# Editing a minibinder against ribosomal protein uS9

The target was small ribosomal subunit protein uS9 from Synechococcus sp.

Target sequence: MTQASSQRAVYWGTGRRKTAVARVRLVPGTGKIIINDRPGDQYLQYQEALLASVKGPLEILGLENSYDILVRAHGGGVHGQADAIKLGVARALCEVDPANRGPLKVEGYLKRDPRAVERKKYGLRKARKAPQYSKR

Starting binder: SPEEEAELARLYARRREINARLDRMYAAARSKEDEDRVIEAMAPLNEVRDGIEDILDRMDARQ

Predicted complex (target, then binder):
Amino acid sequence: MTQASSQRAVYWGTGRRKTAVARVRLVPGTGKIIINDRPGDQYLQYQEALLASVKGPLEILGLENSYDILVRAHGGGVHGQADAIKLGVARALCEVDPANRGPLKVEGYLKRDPRAVERKKYGLRKARKAPQYSKR
Amino acid sequence: SPEEEAELARLYARRREINARLDRMYAAARSKEDEDRVIEAMAPLNEVRDGIEDILDRMDARQ
């Protein structure tokens, strides 16, 4: 029952692709994948390419059998959700060890949907600008 | 650049705050509904992670 005391119980990650959203919990484990309370292979319709995509970030780091991937996903289709999960897993792995970012970036696992990046970058709502005023 | 490093530090601090809140909520969760609330509380992480990567990408591009 003892987990490593310097390790967190959960590593949190989010990902988006088109309208798909994934909320990923990466927990120390044995390589299980659970998506929306279903076995991940079943959820992804036994499509080997999608399973490989979701596991890819763990595989390039040699951690495939060290963590379980627990996911809540919605929106989009199954391909979009697999892409969103892939990003969420990669982000959670950066929480495990910041050194993971380099390899994940090189392999393209940290690329984001351009629309999601632009949508929330400002954090401000300045749609109601001041009326025009003479500049200066 | 010093401005980018300062903003990155603020985003890292914000990420730590969100993670700490998620950890507390997760430790206190007793029901499926509690778990759903923890999952929804992850929403702010996306903006923070996007902001961090934007800065890191700009720094990488200048090398």

Every structure and every effect on binding described here came from computation, not from experiment.

## 1. Binder positions 26 and 36

The first variant combined Tyr26 to Glu with Asp36 to Phe. Tyr26 had rested against the target's Val10 and Trp12, and Asp36 had formed a salt bridge with its Arg72.

This variant was predicted to perform far worse than the starting design, which remained the current lead. The binder docked differently, with Glu26 meeting the target's Arg23, Arg72 and His74, and Phe36 grazing its Tyr122. Losing aromatic packing and a charge pair together probably undermined the original arrangement.

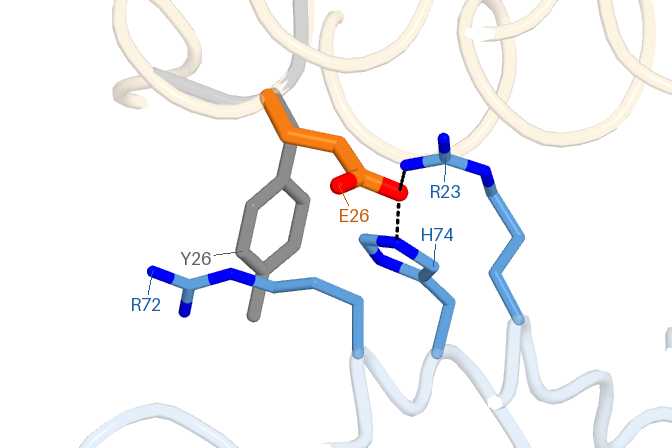
Tyr26 to Glu near target Arg23, Arg72 and His74, with the old binder overlaid on the new pose, the old side chain gray, the new orange and target residues blue. Dashes in these pictures mark polar contacts in a single prediction; only those that persist from model to model count as bonds in the text.

## 2. Binder positions 35 and 53

Glu35 to Tyr and Glu53 to Asp altered two acids, the first paired with the target's Arg25 and Arg72, the second with its Arg101.

The predicted outcome was essentially unchanged affinity, and neither edit was kept. Tyr35 only brushed target Arg25, while the shorter Asp53 paired with target Arg91. The Glu35 salt bridges may have been dispensable, or offset by new contacts elsewhere.

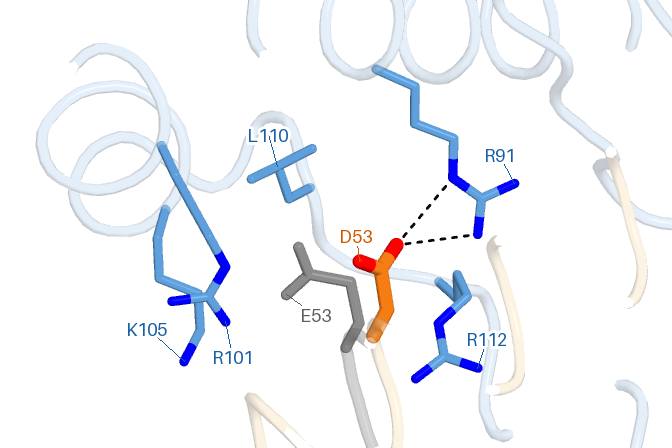
Glu53 to Asp, with target Arg91 and Arg101.

## 3. Binder positions 35 and 57

Glu35 to Ile again removed the partner of target Arg25 and Arg72, while Asp57 to Glu lengthened an acid bridging target Arg101 and Lys105.

Modelled binding remained comparable, and the current lead stood. Ile35 made slight contact with the target's Arg25 and Arg72, and Glu57 held only its Lys105. Retaining the charge at position 57 plausibly made the extra length tolerable.

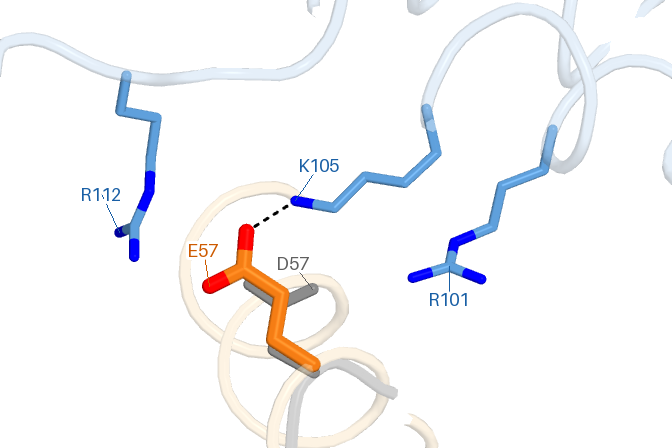
Asp57 to Glu, with target Arg101, Lys105 and Arg112.

## 4. Binder positions 49 and 58

Arg49 to Glu reversed the charge of a residue lying against target Arg91. Arg58 to Tyr changed one with no persistent target contact.

The variant was predicted to perform slightly worse than the current lead and was dropped. Glu49 hydrogen-bonded to target Thr14 and stayed against target Arg91, while Tyr58 found no partner. Elsewhere, binder Glu35 lost its bridge to target Arg72, but the contacts offered no clear explanation.

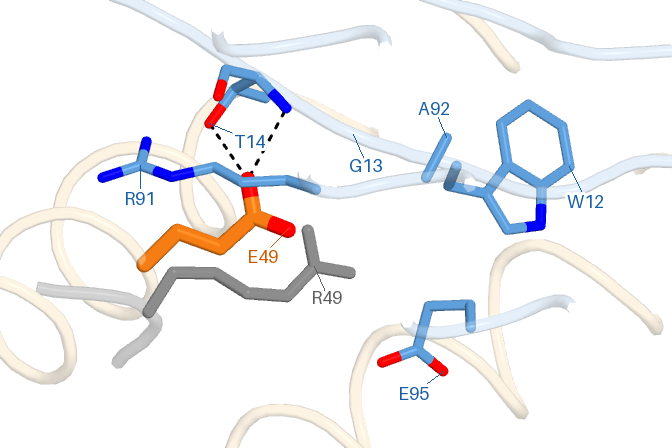
Arg49 to Glu, with target Gly13, Thr14, Arg91 and Glu95.

## 5. Binder positions 19 and 38

Asn19 to Gln and Val38 to Leu each added one carbon. Asn19 had hydrogen-bonded to the target's Glu95, and Val38 had touched its Trp12.

The predicted outcome was a large loss of affinity, and both edits were discarded. Both contacts survived, and Gln19 also reached target Arg8 and Trp12. However, binder Glu40 lost its bridge to target Arg23, and binder Asn46 its hydrogen bond to target Arg91. Added bulk around the tryptophan may have disturbed the fit farther away.

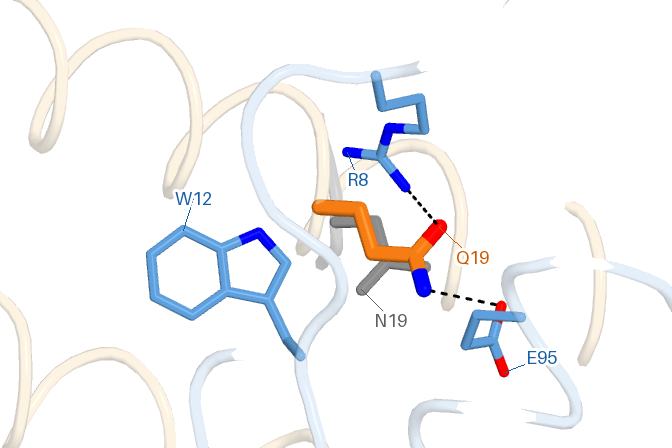
Asn19 to Gln, with target Arg8, Trp12 and Glu95.

## 6. Binder positions 32 and 50

Lys32 to Gln accompanied Asp50 to Met. Lys32 had paired with target Asp37 while sitting near the like charge of target Arg72, and Asp50 had paired with target Arg91.

Computed binding deteriorated sharply, leaving the current lead in place. Gln32 hydrogen-bonded to the target's Asp37, and Met50 lay against its Arg112. Trading two salt bridges for neutral contacts, or the length of methionine, could have been responsible.

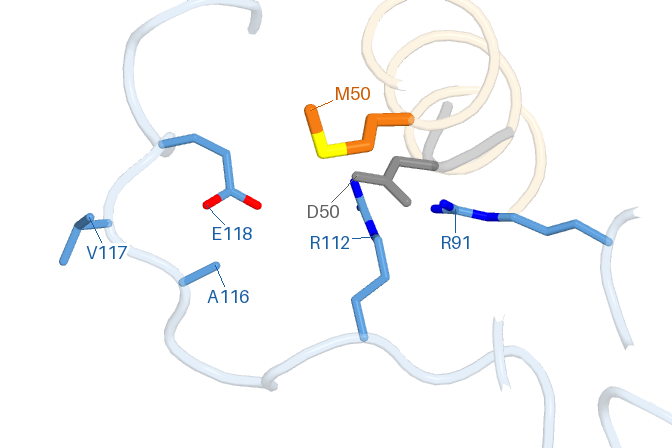
Asp50 to Met, with target Arg91 and Arg112.

## 7. Binder positions 54 and 57

Asp54 to Gln and Asp57 to Gln neutralized neighboring acids on the second helix. Asp54 had bridged to the target's Arg112, and Asp57 to its Arg101 and Lys105.

The variant was predicted to perform far worse than the current lead and was rejected. It could not be placed reliably on the target. Amides can hydrogen-bond but cannot balance positive charge, which this basic patch probably required.

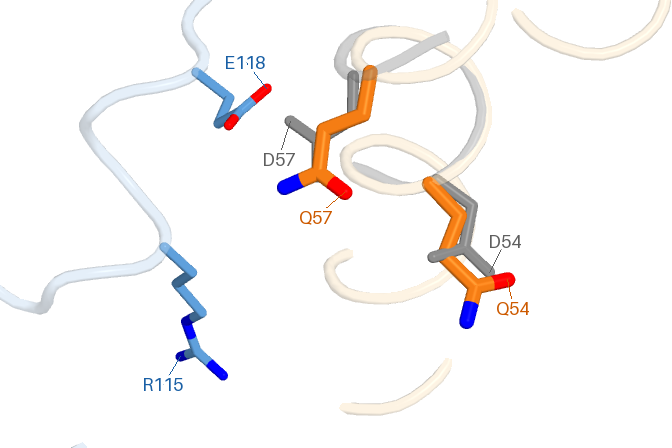
Asp54 to Gln and Asp57 to Gln near target Arg115 and Glu118, with the old binder overlaid.

## 8. Binder positions 20 and 39

Ala20 to Tyr and Ile39 to Tyr introduced two rings. Ala20 had no lasting target contact, whereas Ile39 had nestled among target Arg23, Arg25 and Arg72.

The predicted outcome was a loss of affinity, so neither edit was retained. Tyr20 remained unengaged. Tyr39 kept the old contacts, reached the target's Val71 and hydrogen-bonded to its Arg25, but binder Glu35 and Glu40 lost their salt bridges. The ring may have displaced the arginines from those partners.

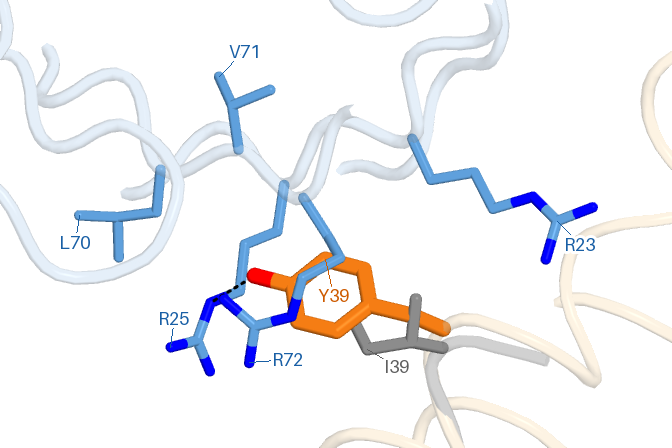
Ile39 to Tyr, with target Arg23, Arg25, Val71 and Arg72.

## 9. Binder positions 47 and 50

Glu47 to Asp shortened a residue without a regular target partner, and Asp50 to Thr replaced the acid paired with target Arg91.

Predicted binding improved, and this variant became the current lead. Thr50 hydrogen-bonded to the target's Arg91 and packed against its Arg112, while Asp47 stayed out of contact. Binder Glu53 switched from target Arg101 to Arg91. Threonine's hydroxyl and methyl groups plausibly suited a site between two arginines, although neither edit was tested alone.

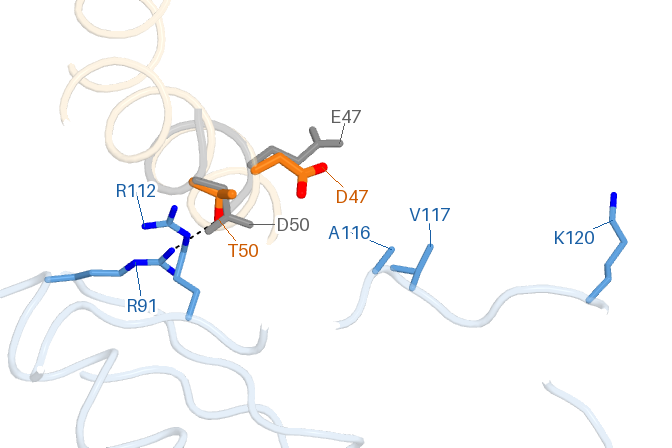
Asp50 to Thr and Glu47 to Asp, with target Arg91 and Arg112.

## 10. Binder positions 35 and 60

Glu35 to Leu removed the acid bridging target Arg25 and Arg72. Asp60 to Glu extended one that now bridged target Arg101 and Lys105.

The variant was predicted to perform better than the current lead and replaced it. Leu35 lay against target Arg25, and Glu60 preserved both salt bridges. Leucine may have covered the arginine's hydrocarbon stem better than tyrosine or isoleucine had, though glutamate's longer reach could equally have helped.

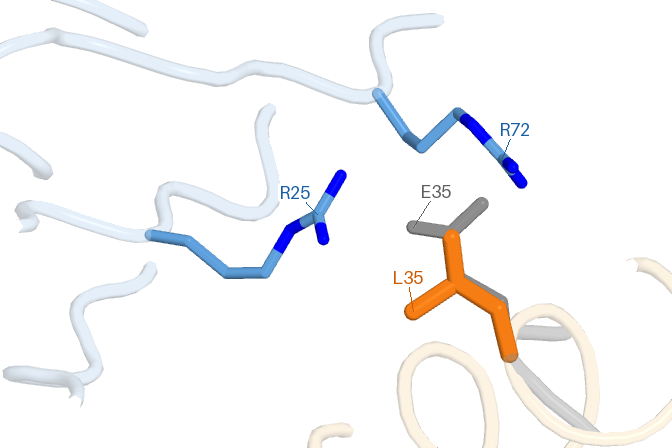
Glu35 to Leu, with target Arg25 and Arg72.

## 11. Binder positions 39 and 46

Ile39 to Leu came with Asn46 to Glu. Ile39 had packed against target Arg23 and Arg72, while Asn46 had touched target Arg16 and hydrogen-bonded to target Arg91.

The predicted outcome was little change in affinity, and the edits were not adopted. Leu39 kept a backbone hydrogen bond to the target's Arg23 and packing against its Arg72. Glu46 gained a salt bridge to target Arg91 and a hydrogen bond to target Thr14. Salt bridges lost by binder Asp23 and Glu40 perhaps cancelled these gains.

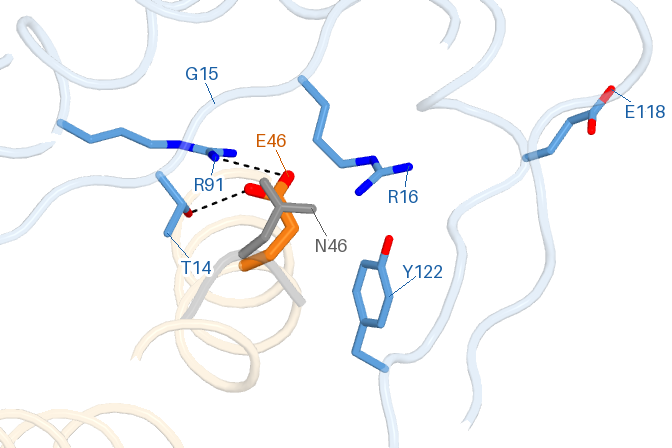
Asn46 to Glu, with target Thr14, Arg16, Arg91 and Tyr122.

## 12. Binder positions 46 and 48

Asn46 to Leu replaced the polar residue beside target Arg16 and Arg91. Val48 to Trp enlarged a residue with no stable target contact.

Modelled binding deteriorated greatly, and the current lead was retained. The binder shifted, bringing Leu46 against target Trp12, while Trp48 found no partner. Since glutamate had been tolerated at position 46, a hydrogen-bonding side chain probably mattered there, although the added tryptophan might have contributed.

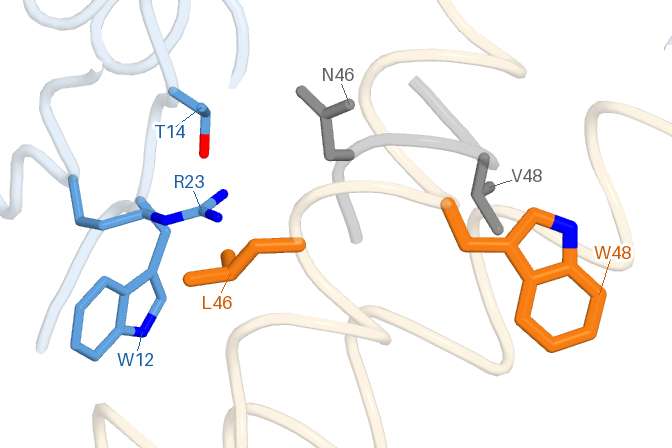
Asn46 to Leu and Val48 to Trp near target Trp12, Thr14 and Arg23, with the old binder overlaid.

## 13. Binder positions 42 and 53

Met42 to Arg was paired with Glu53 to Asp. Met42 had lain across the target's Trp12, Gly13, Thr14 and Arg23, and Glu53 had bridged its Arg91 and Arg112.

The variant was predicted to perform far worse than the current lead and was set aside. No dependable binding geometry emerged. Asp53 had been tolerated in an earlier background, so suspicion fell on Arg42, which put positive charge into a packed site beside target Arg23.

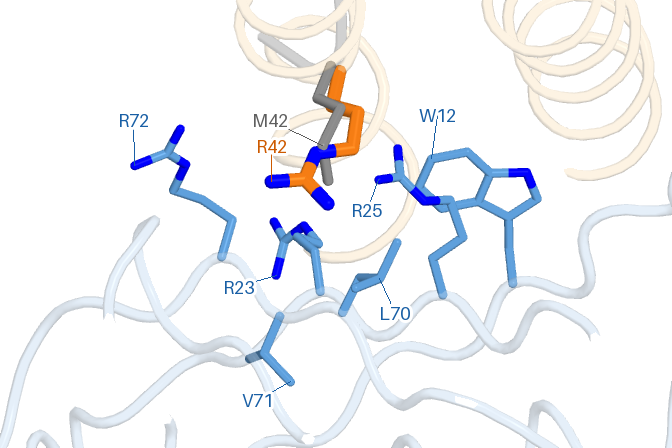
Met42 to Arg near target Trp12, Arg23 and Arg25, with the old binder overlaid.

## 14. Binder positions 36 and 43

Asp36 to Tyr removed the partner of target Arg72, and Ala43 to Asp changed a residue that had only grazed target Arg23.

The predicted outcome was reduced affinity, and the current lead stood. Asp43 formed a salt bridge with target Arg23, but Tyr36 merely skimmed target Asp37 and Arg72, and binder Leu35 lost its packing on target Arg25. The new charge pair apparently did not repay these losses.

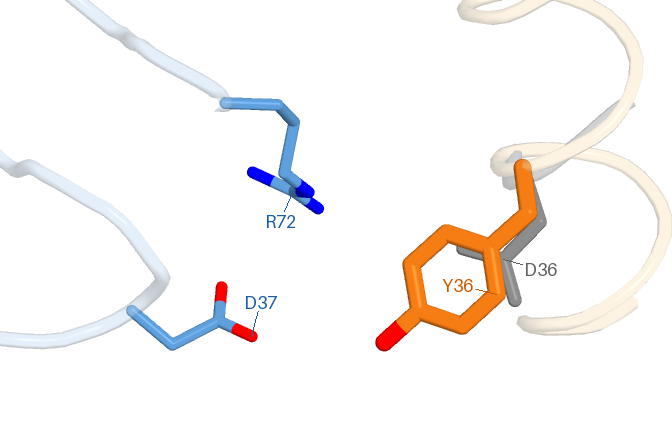
Asp36 to Tyr, with target Asp37 and Arg72.

## 15. Binder positions 15 and 21

Arg15 to Lys and Arg21 to Glu both lay in the first helix. Arg15 had packed and paired with target Glu95, while Arg21 had no consistent target contact.

Computed binding improved slightly, making this variant the current lead. Lys15 preserved the interactions with target Glu95, Glu21 remained unengaged, and binder Asp57 gained a bridge to target Arg112. A more negative binder may have better complemented this arginine-rich surface, but the two edits were not separated.

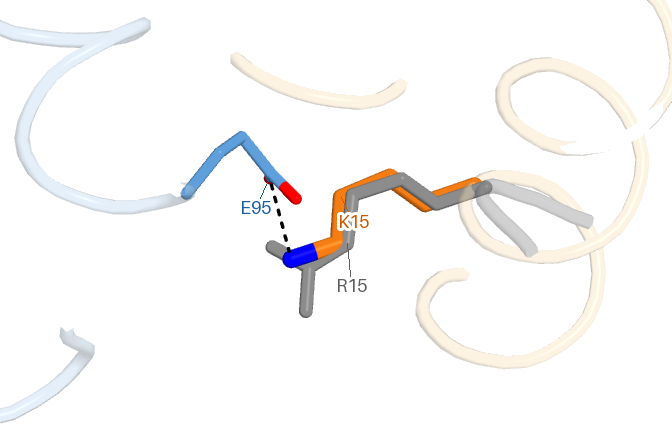
Arg15 to Lys, with target Glu95.

## 16. Binder positions 36 and 50

Asp36 to Phe replaced the acid facing target Arg72, and Thr50 to Tyr enlarged the residue between target Arg91 and Arg112.

The variant was predicted to perform far worse than the current lead and was discarded. Its placement on the target was uncertain. Aromatic residues at position 36 had already accompanied losses, and tyrosine may also have been too large for position 50.

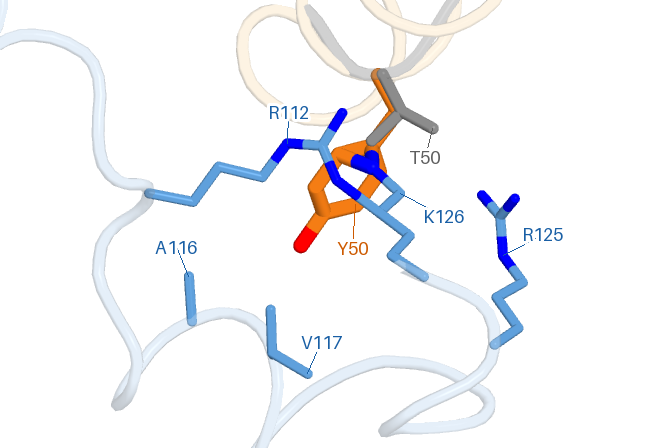
Thr50 to Tyr near target Arg112, Ala116 and Val117, with the old binder overlaid.

## 17. Binder positions 49 and 50

Arg49 to Ala removed a side chain that had paired with target Glu95 and hydrogen-bonded to the target backbone at Trp12 and Arg91. Thr50 to Val replaced a residue hydrogen-bonded to target Arg91 with a nonpolar one of similar shape.

The predicted outcome was about the same affinity, and neither edit was kept. Ala49 still touched the target's Arg91, and Val50 its Arg112. The lost polar contacts seemed to contribute little overall, suggesting that compact shape mattered more than the hydroxyl at position 50.

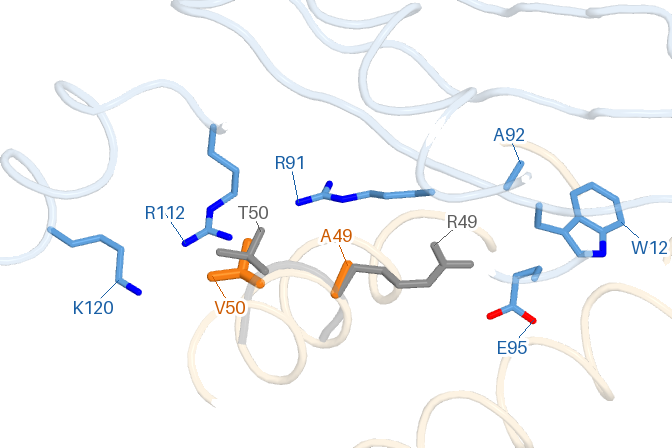
Arg49 to Ala and Thr50 to Val, with target Trp12, Arg91, Glu95 and Arg112.

## 18. Binder positions 50 and 60

Thr50 to Ile added bulk beside target Arg91 and Arg112, while Glu60 to Tyr removed an acid bridging target Arg101 and Lys105.

Predicted binding deteriorated severely, so the current lead remained. The modelled complex was too uncertain to assign contacts. Crowding at position 50, lost charge at position 60, or both could have explained the result.

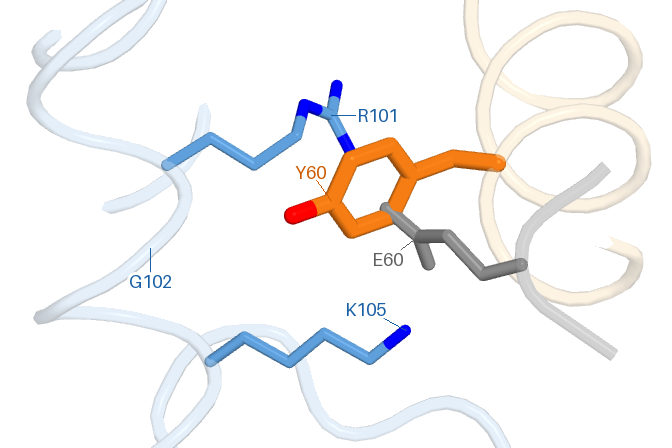
Glu60 to Tyr near target Arg101, Gly102 and Lys105, with the old binder overlaid.

## 19. Binder positions 36 and 56

Asp36 to Tyr was combined with Leu56 to Tyr. Asp36 had paired with the target's Arg72, and Leu56 had leaned on its Arg101.

The variant was predicted to perform far worse than the current lead and was not kept. No trustworthy docking arrangement was found. The decline exceeded that of the earlier Tyr36 variant, so the ring at position 56 may have added a penalty, although the two designs also differed elsewhere.

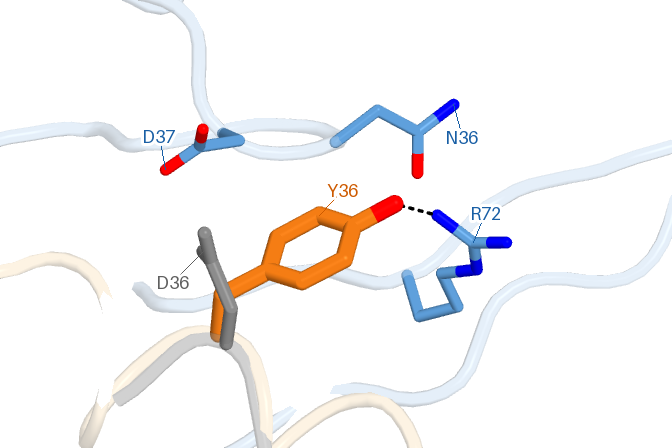
Asp36 to Tyr near target Asn36, Asp37 and Arg72, with the old binder overlaid.

## The resulting design and the target's preferences

Variant 15 was the best design overall, predicted to bind far better than the start and with a confidently modelled interface. It carried Arg15 to Lys, Arg21 to Glu, Glu35 to Leu, Glu47 to Asp, Asp50 to Thr and Asp60 to Glu.

Final binder: SPEEEAELARLYARKREINAELDRMYAAARSKEDLDRVIEAMAPLNDVRTGIEDILDRMEARQ

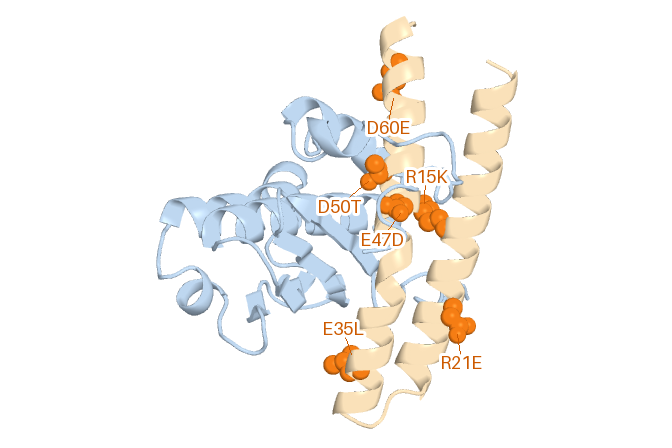
The final complex, with the target pale blue, the binder pale orange and side chains differing from the start as orange spheres.

Because edits came in pairs, preferences at single positions remained inferences. The predictions favored a close-fitting nonpolar patch, with binder Leu22, Tyr26, Val38 and Met42 around target Trp12. Nearby, they favored leucine at binder position 35 against target Arg25, and isoleucine or leucine at 39 against target Arg72.

Around that patch, the favored designs matched the target's charges. Binder Asp23, Asp36 and Glu40 met target Arg8, Arg72 and Arg23, respectively, and acids at binder positions 53, 54, 57 and 60 faced target Arg91, Arg101, Lys105 and Arg112. A basic residue at binder position 15 paired with target Glu95. Beside target Arg91, the predictions favored a polar side chain at binder position 46 and a compact threonine or valine at 50.

The predictions disfavored aromatic residues at binder positions 36 and 39, charge at 26 or 42, joint enlargement of 19 and 38, larger side chains at 50, and loss of the acids near the end of the second helix. Added contacts were a poor guide on their own, since several variants gained them locally while giving up others elsewhere.